# Nanobody substitutions against a bacterial release factor domain

The starting design is a 115-residue nanobody that sits on an acidic, mostly helical face of a bacterial peptide chain release factor domain-containing protein.

Target (possibly a single domain): MLDKLQTIEKRYTQLQEQSIDPATMADMTKYIAINKELSGLKEVYDLAVAYRKCRGQIDEAKEIINNESDKDMVEMAEEELSTAEEELPDLEQKIKIALLPKDPNDDKDIYLEIRPAAGGDEA

Starting nanobody: QVQLVESGGALVQPGGSLRLSCAASGFAVSTRAMRWYRQAPGKEREWVAGMLGTTGKTSYEDSVKGRFTISRDDARNTVYLQMNSLKPEDTAVYYCNVRNGGNYWGQGTQVTVSS

Numbering is sequential along each chain, not by an antibody scheme. The binder's CDR2 supplies most of the interface, lying against target Gly56, Gln57, Glu60, Met76, Glu79 and Glu80. From CDR1, Arg32 pairs with target Glu63 and Arg35 rests on target Met73. Framework residues Tyr37 and Trp47 meet target Asp70, Asp72 and Met73, while CDR3's Arg99 hydrogen-bonds to target Ser69.

All structures are predicted, and each outcome comes from comparing modelled interfaces, not from measurement. Every trial alters the parent, the best design so far, and is judged against it.

## 1. K57H

Binder Lys57 in CDR2 lies against target Met76 and forms salt bridges with Glu79 and Glu80. Histidine is predicted to weaken binding, so the parent stays. His57 touches only Glu80, with a hydrogen bond, and is probably too short to span the same patch.

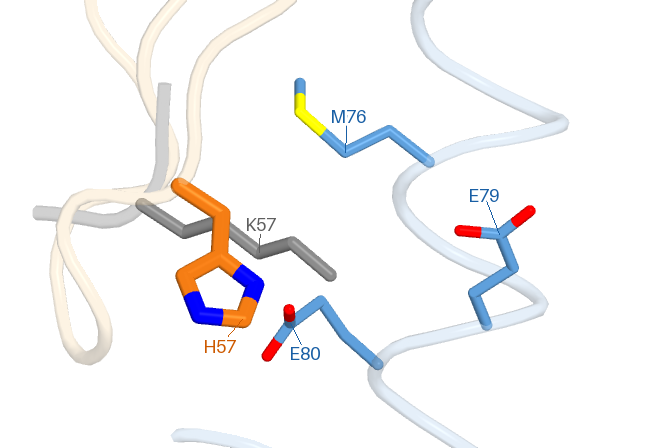
K57H beside target Met76, Glu79 and Glu80, with the old side chain gray, the new one orange and target residues blue. In every panel, a dashed line is a polar contact in that particular model; only those that persist from model to model count as bonds in the text.

## 2. G53D and S59M

In CDR2, the Gly53 backbone hydrogen-bonds to target Glu60, and Ser59 touches target Met76. Computed binding drops sharply, and the pair is discarded. The model cannot place this variant reliably. Aspartate may repel Glu60, or methionine may crowd Met76.

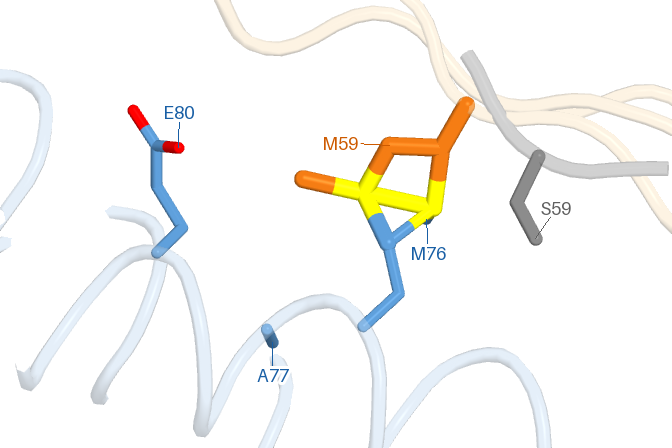
S59M with target Met76, Ala77 and Glu80.

## 3. G53A

This substitution adds only a methyl group to the glycine bonded to target Glu60. It is predicted to be beneficial and becomes the parent. Ala53 keeps the backbone hydrogen bond, while binder Ala33 loses its own to Glu60. The contacts do not explain the gain, though alanine may stiffen the loop.

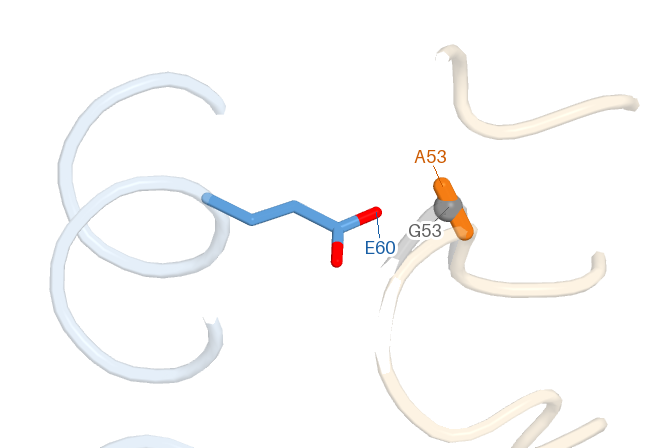
G53A next to target Glu60.

## 4. T54I and R99Y

Thr54 in CDR2 touches target Gly56 and Gln57 and hydrogen-bonds to Glu60 through side chain and backbone. Arg99 now rests against target Glu68. Computed binding goes up, and both substitutions carry forward.

Ile54 keeps the backbone bond and extends its packing to target Lys53. Tyr99 lies against target Glu63 and Asn67, hydrogen-bonding to the latter, and binder Tyr37 gains a hydrogen bond to Glu68. Broader packing may help at either position.

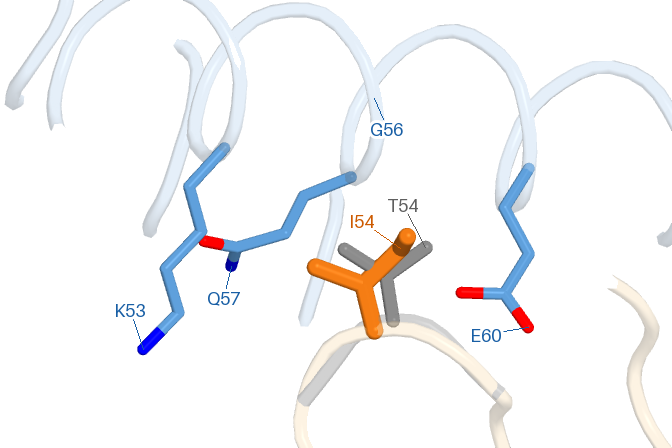
T54I among target Lys53, Gly56, Gln57 and Glu60.

## 5. G50A and K57H

Gly50 in CDR2 only grazes target Met73 and Met76, while Lys57 still spans Met76, Glu79 and Glu80. Together the substitutions are predicted to be neutral, and neither is kept. Ala50 fits against both methionines, His57 retains just a hydrogen bond to Glu80, and neighboring contacts shift. The new packing might offset the lost salt bridges.

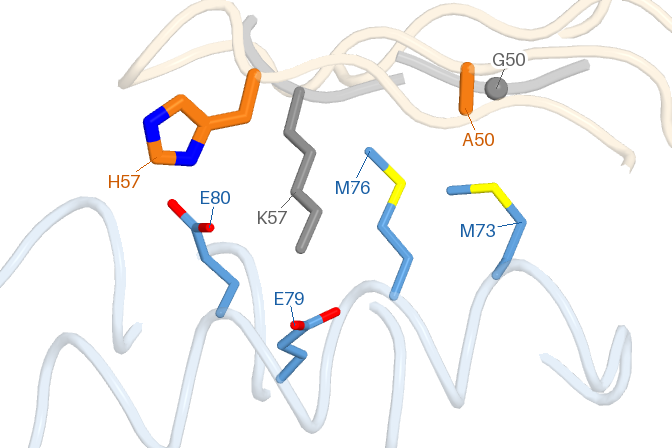
K57H and G50A with target Met73, Met76, Glu79 and Glu80.

## 6. G50A

Here the glycine facing target Met73 and Met76 changes alone. By the model, this variant is far less likely to bind, and the parent stands. Ala50 reaches only Met73. Binder Tyr37 loses target Asp70, and binder Thr55 loses a hydrogen bond to Glu80. The methyl group may nudge the binder out of position, in a way that depends on the rest of CDR2.

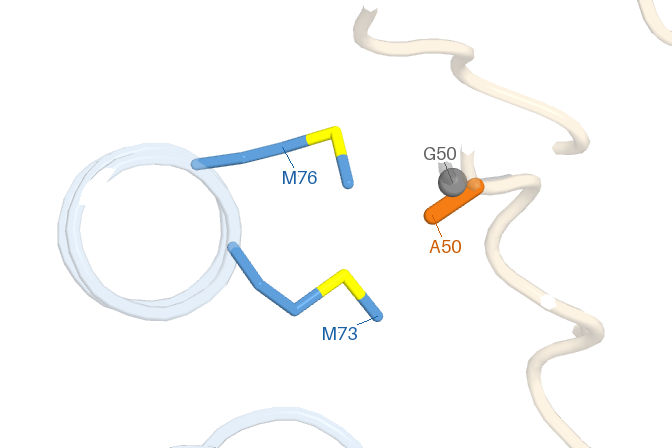
G50A facing target Met73 and Met76.

## 7. G50A and T55S

The same substitution at Gly50 is paired with one at Thr55, which touches target Gln57 and hydrogen-bonds to Glu80. The pair is predicted to strengthen binding and forms the new parent.

Ala50 meets both target methionines and Ser55 keeps threonine's contacts, although binder Lys57 loses its salt bridge to Glu80. Comparison with trial 6 shows that serine makes the difference when Ala50 is present, perhaps because its smaller size lets the loop settle.

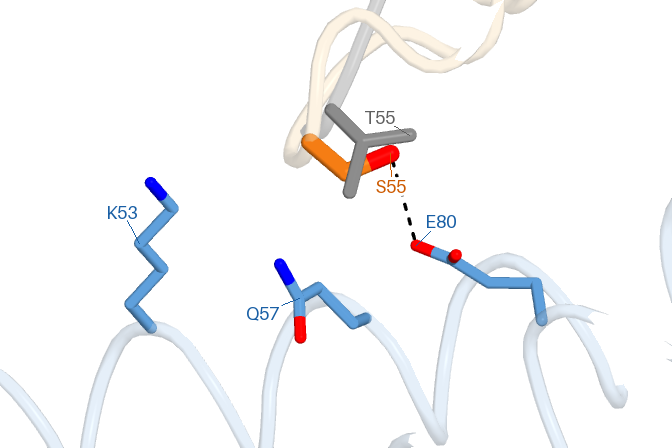
T55S near target Lys53, Gln57 and Glu80.

## 8. L52E

Leu52 in CDR2 nestles among target Glu60, Met76 and Glu80. Glutamate is predicted to be strongly deleterious and is not kept. No dependable binding geometry emerges, probably because a negative charge replaces a hydrophobic contact between acidic residues.

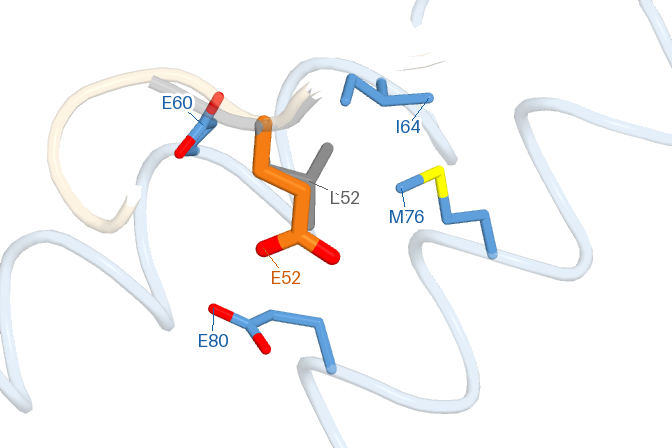
L52E, overlaid on the parent's pose, with target Glu60, Ile64, Met76 and Glu80.

## 9. R35F and M51Y

Arg35 in CDR1 now forms a salt bridge with target Glu68 and rests on Met73, while Met51 in CDR2 only brushes target Met76. The variant is far inferior by the score and is dropped. Its placement on the target is uncertain. The lost charge or the bulk of either ring could be responsible.

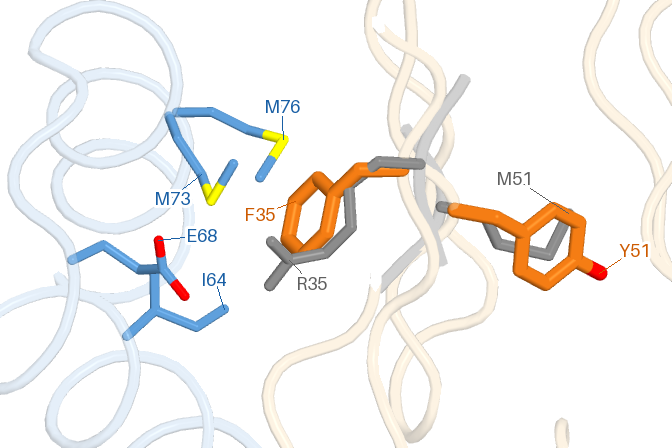
R35F and M51Y with target Ile64, Glu68, Met73 and Met76.

## 10. R32Q and S55R

Arg32 makes a salt bridge with target Glu63, and Ser55 touches target Gln57 and Glu80. Computed binding falls steeply, leaving the parent in place. The model finds no convincing complex. Glutamine cannot form the salt bridge, and arginine may be too large for position 55, but the effects are not separated.

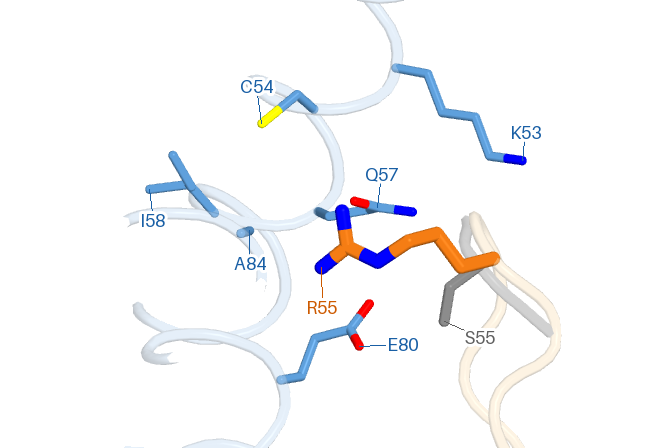
S55R, overlaid on the parent's pose, with target Lys53, Cys54, Gln57, Ile58, Glu80 and Ala84.

## 11. Y99F

Tyr99 lies against target Asn67 and Glu68 and hydrogen-bonds to the Asn67 backbone. Removing its hydroxyl leaves computed binding about the same, and tyrosine stays. Phe99 keeps the packing without the hydrogen bond, suggesting that the ring matters more.

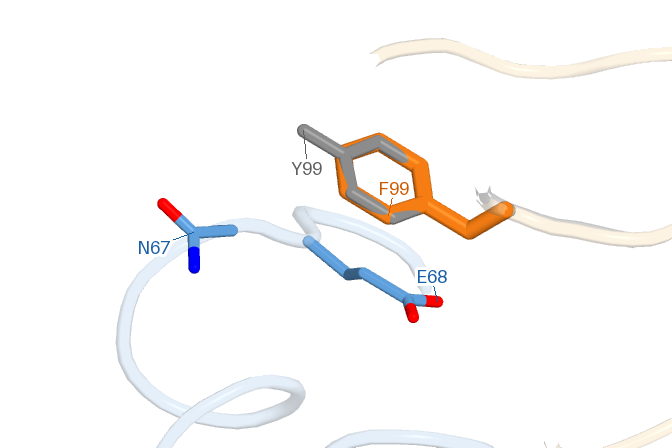
Y99F beside target Asn67 and Glu68.

## 12. R32H and Y99F

Both Arg32, paired with target Glu63, and Tyr99, against target Asn67 and Glu68, are replaced. The combination is predicted to weaken binding and is set aside. Phe99 packs as before, but His32 only skims target Glu60. Since Y99F alone is predicted to be neutral, the lost salt bridge is the likely cause.

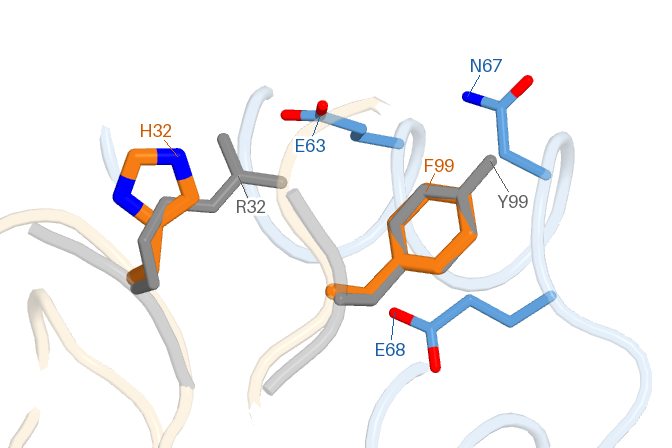
Y99F and R32H with target Glu63, Asn67 and Glu68.

## 13. Y99L

Leucine replaces the tyrosine that covers target Asn67 and Glu68. This variant is less likely to bind, by the model, so Tyr99 remains. Leu99 reaches Glu68 but not Asn67. A flat aromatic ring seems to cover this stretch better than a smaller, branched side chain.

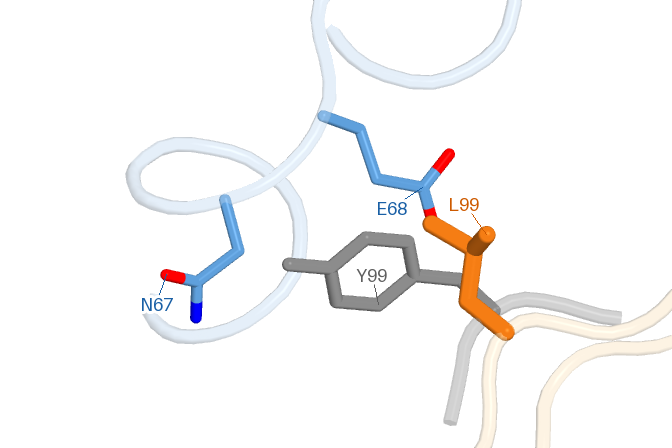
Y99L beside target Asn67 and Glu68.

## 14. R32T

Threonine takes the place of the arginine that pairs with target Glu63. Computed binding goes down, and the parent is retained. Thr32 makes only a glancing contact with target Glu60, apparently lacking both the reach and the charge for Glu63.

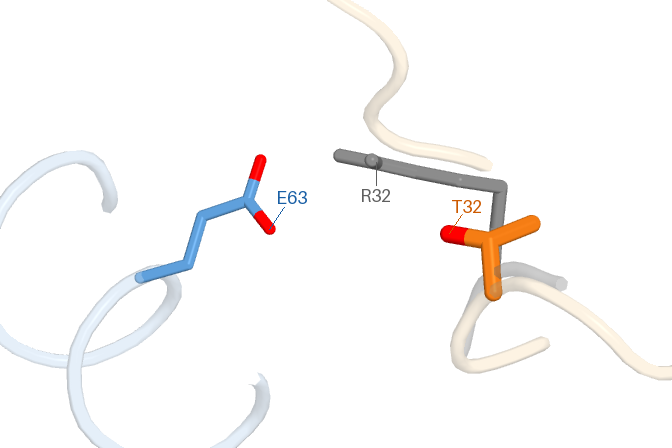
R32T with target Glu63.

## 15. L52F

The leucine among target Glu60, Met76 and Glu80 becomes a larger hydrophobic residue. The substitution is predicted to weaken binding greatly and is rejected. Phe52 keeps those contacts and adds target Ile64 and Ala77, but binder Lys57 comes off Met76. The ring may overfill the site, so that extra contacts bring a poorer fit.

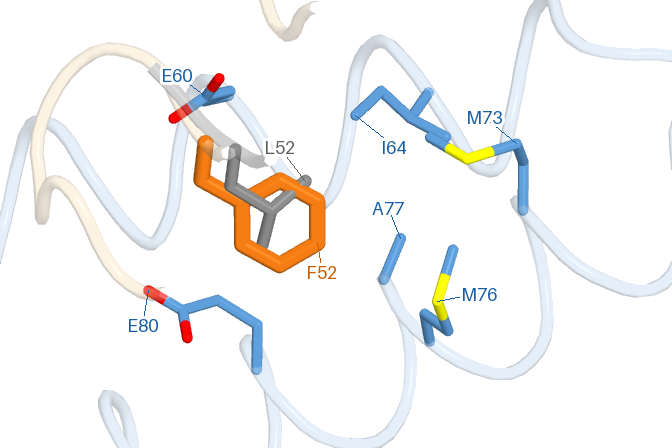
L52F among target Glu60, Ile64, Met73, Met76, Ala77 and Glu80.

## 16. K57Y

Lys57 lies along target Met76 and Glu80, with a salt bridge to Glu79. Tyrosine is roughly level with the parent by the score, and lysine stays. Tyr57 touches Met76 and hydrogen-bonds to Glu79, both of which histidine misses. Reach may therefore matter more here than charge.

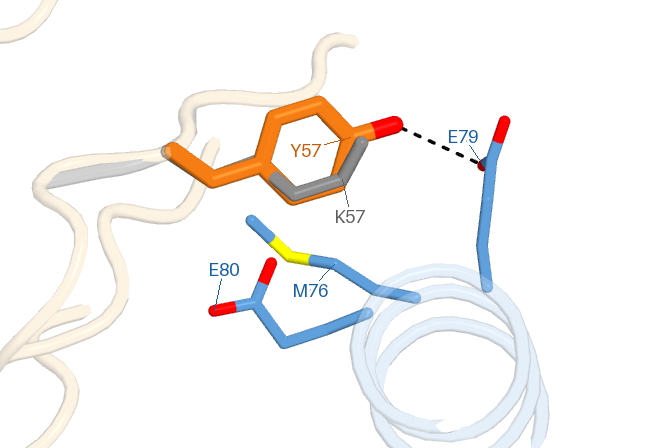
K57Y with target Met76, Glu79 and Glu80.

## 17. R32L and R35G

These CDR1 arginines form salt bridges with target Glu63 and Glu68 respectively, and Arg35 also touches Met73. Replacing both is predicted to be deleterious, and the parent stays. Neither Leu32 nor Gly35 holds a lasting contact with the target. Lost charge pairing probably contributes, though Arg35's share is unknown.

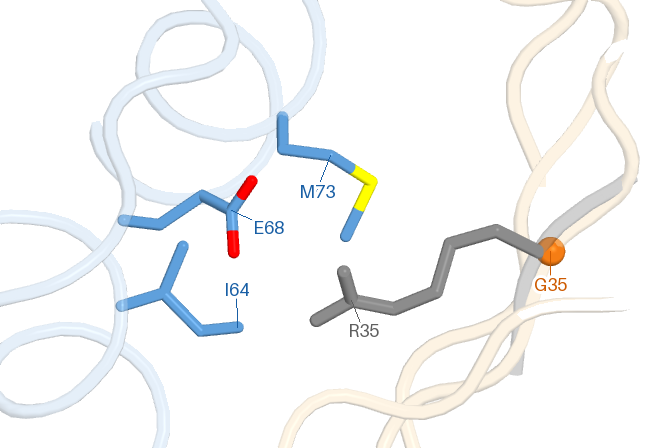
R35G with target Ile64, Glu68 and Met73.

## The resulting design

The best design comes from trial 7 and carries G50A, G53A, T54I, T55S and R99Y. It is predicted to bind far better than the start, with a confidently modelled interface.

Final nanobody: QVQLVESGGALVQPGGSLRLSCAASGFAVSTRAMRWYRQAPGKEREWVAAMLAISGKTSYEDSVKGRFTISRDDARNTVYLQMNSLKPEDTAVYYCNVYNGGNYWGQGTQVTVSS

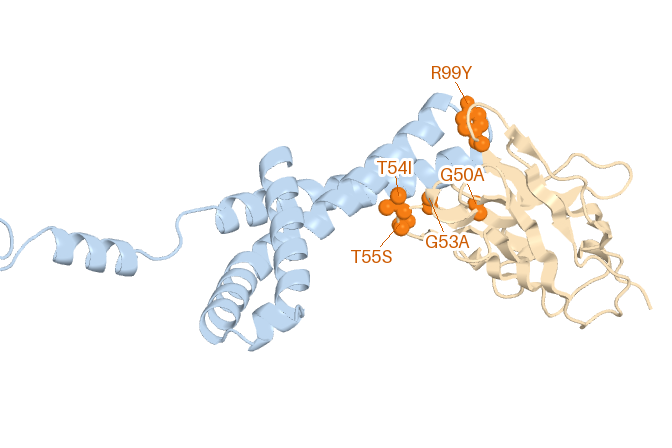
The final complex, with the target pale blue, the binder pale orange and side chains that differ from the start as orange spheres.

## What this target wants

The predictions favor a closely fitted CDR2. Binder position 52 suits leucine, between target Glu60, Met76 and Glu80. Ala53 and Ile54 hold Glu60 through their backbones, and Ala50 against the target methionines is favored when paired with Ser55. Position 57 suits a side chain long enough to reach Met76 and Glu79, either lysine or tyrosine.

Around this core, the model prefers arginine at 32 for target Glu63 and an aromatic ring at 99 for target Asn67 and Glu68. Arg35, Tyr37, Trp47 and Ser59 complete the interface, though none is tested alone.

The predictions argue against charge or extra bulk at 52, removing Arg32, losing the ring at 99, and introducing Ala50 or His57 alone. Aspartate at 53 and large replacements at 51, 55 and 59 also look risky, but that evidence comes only from paired substitutions.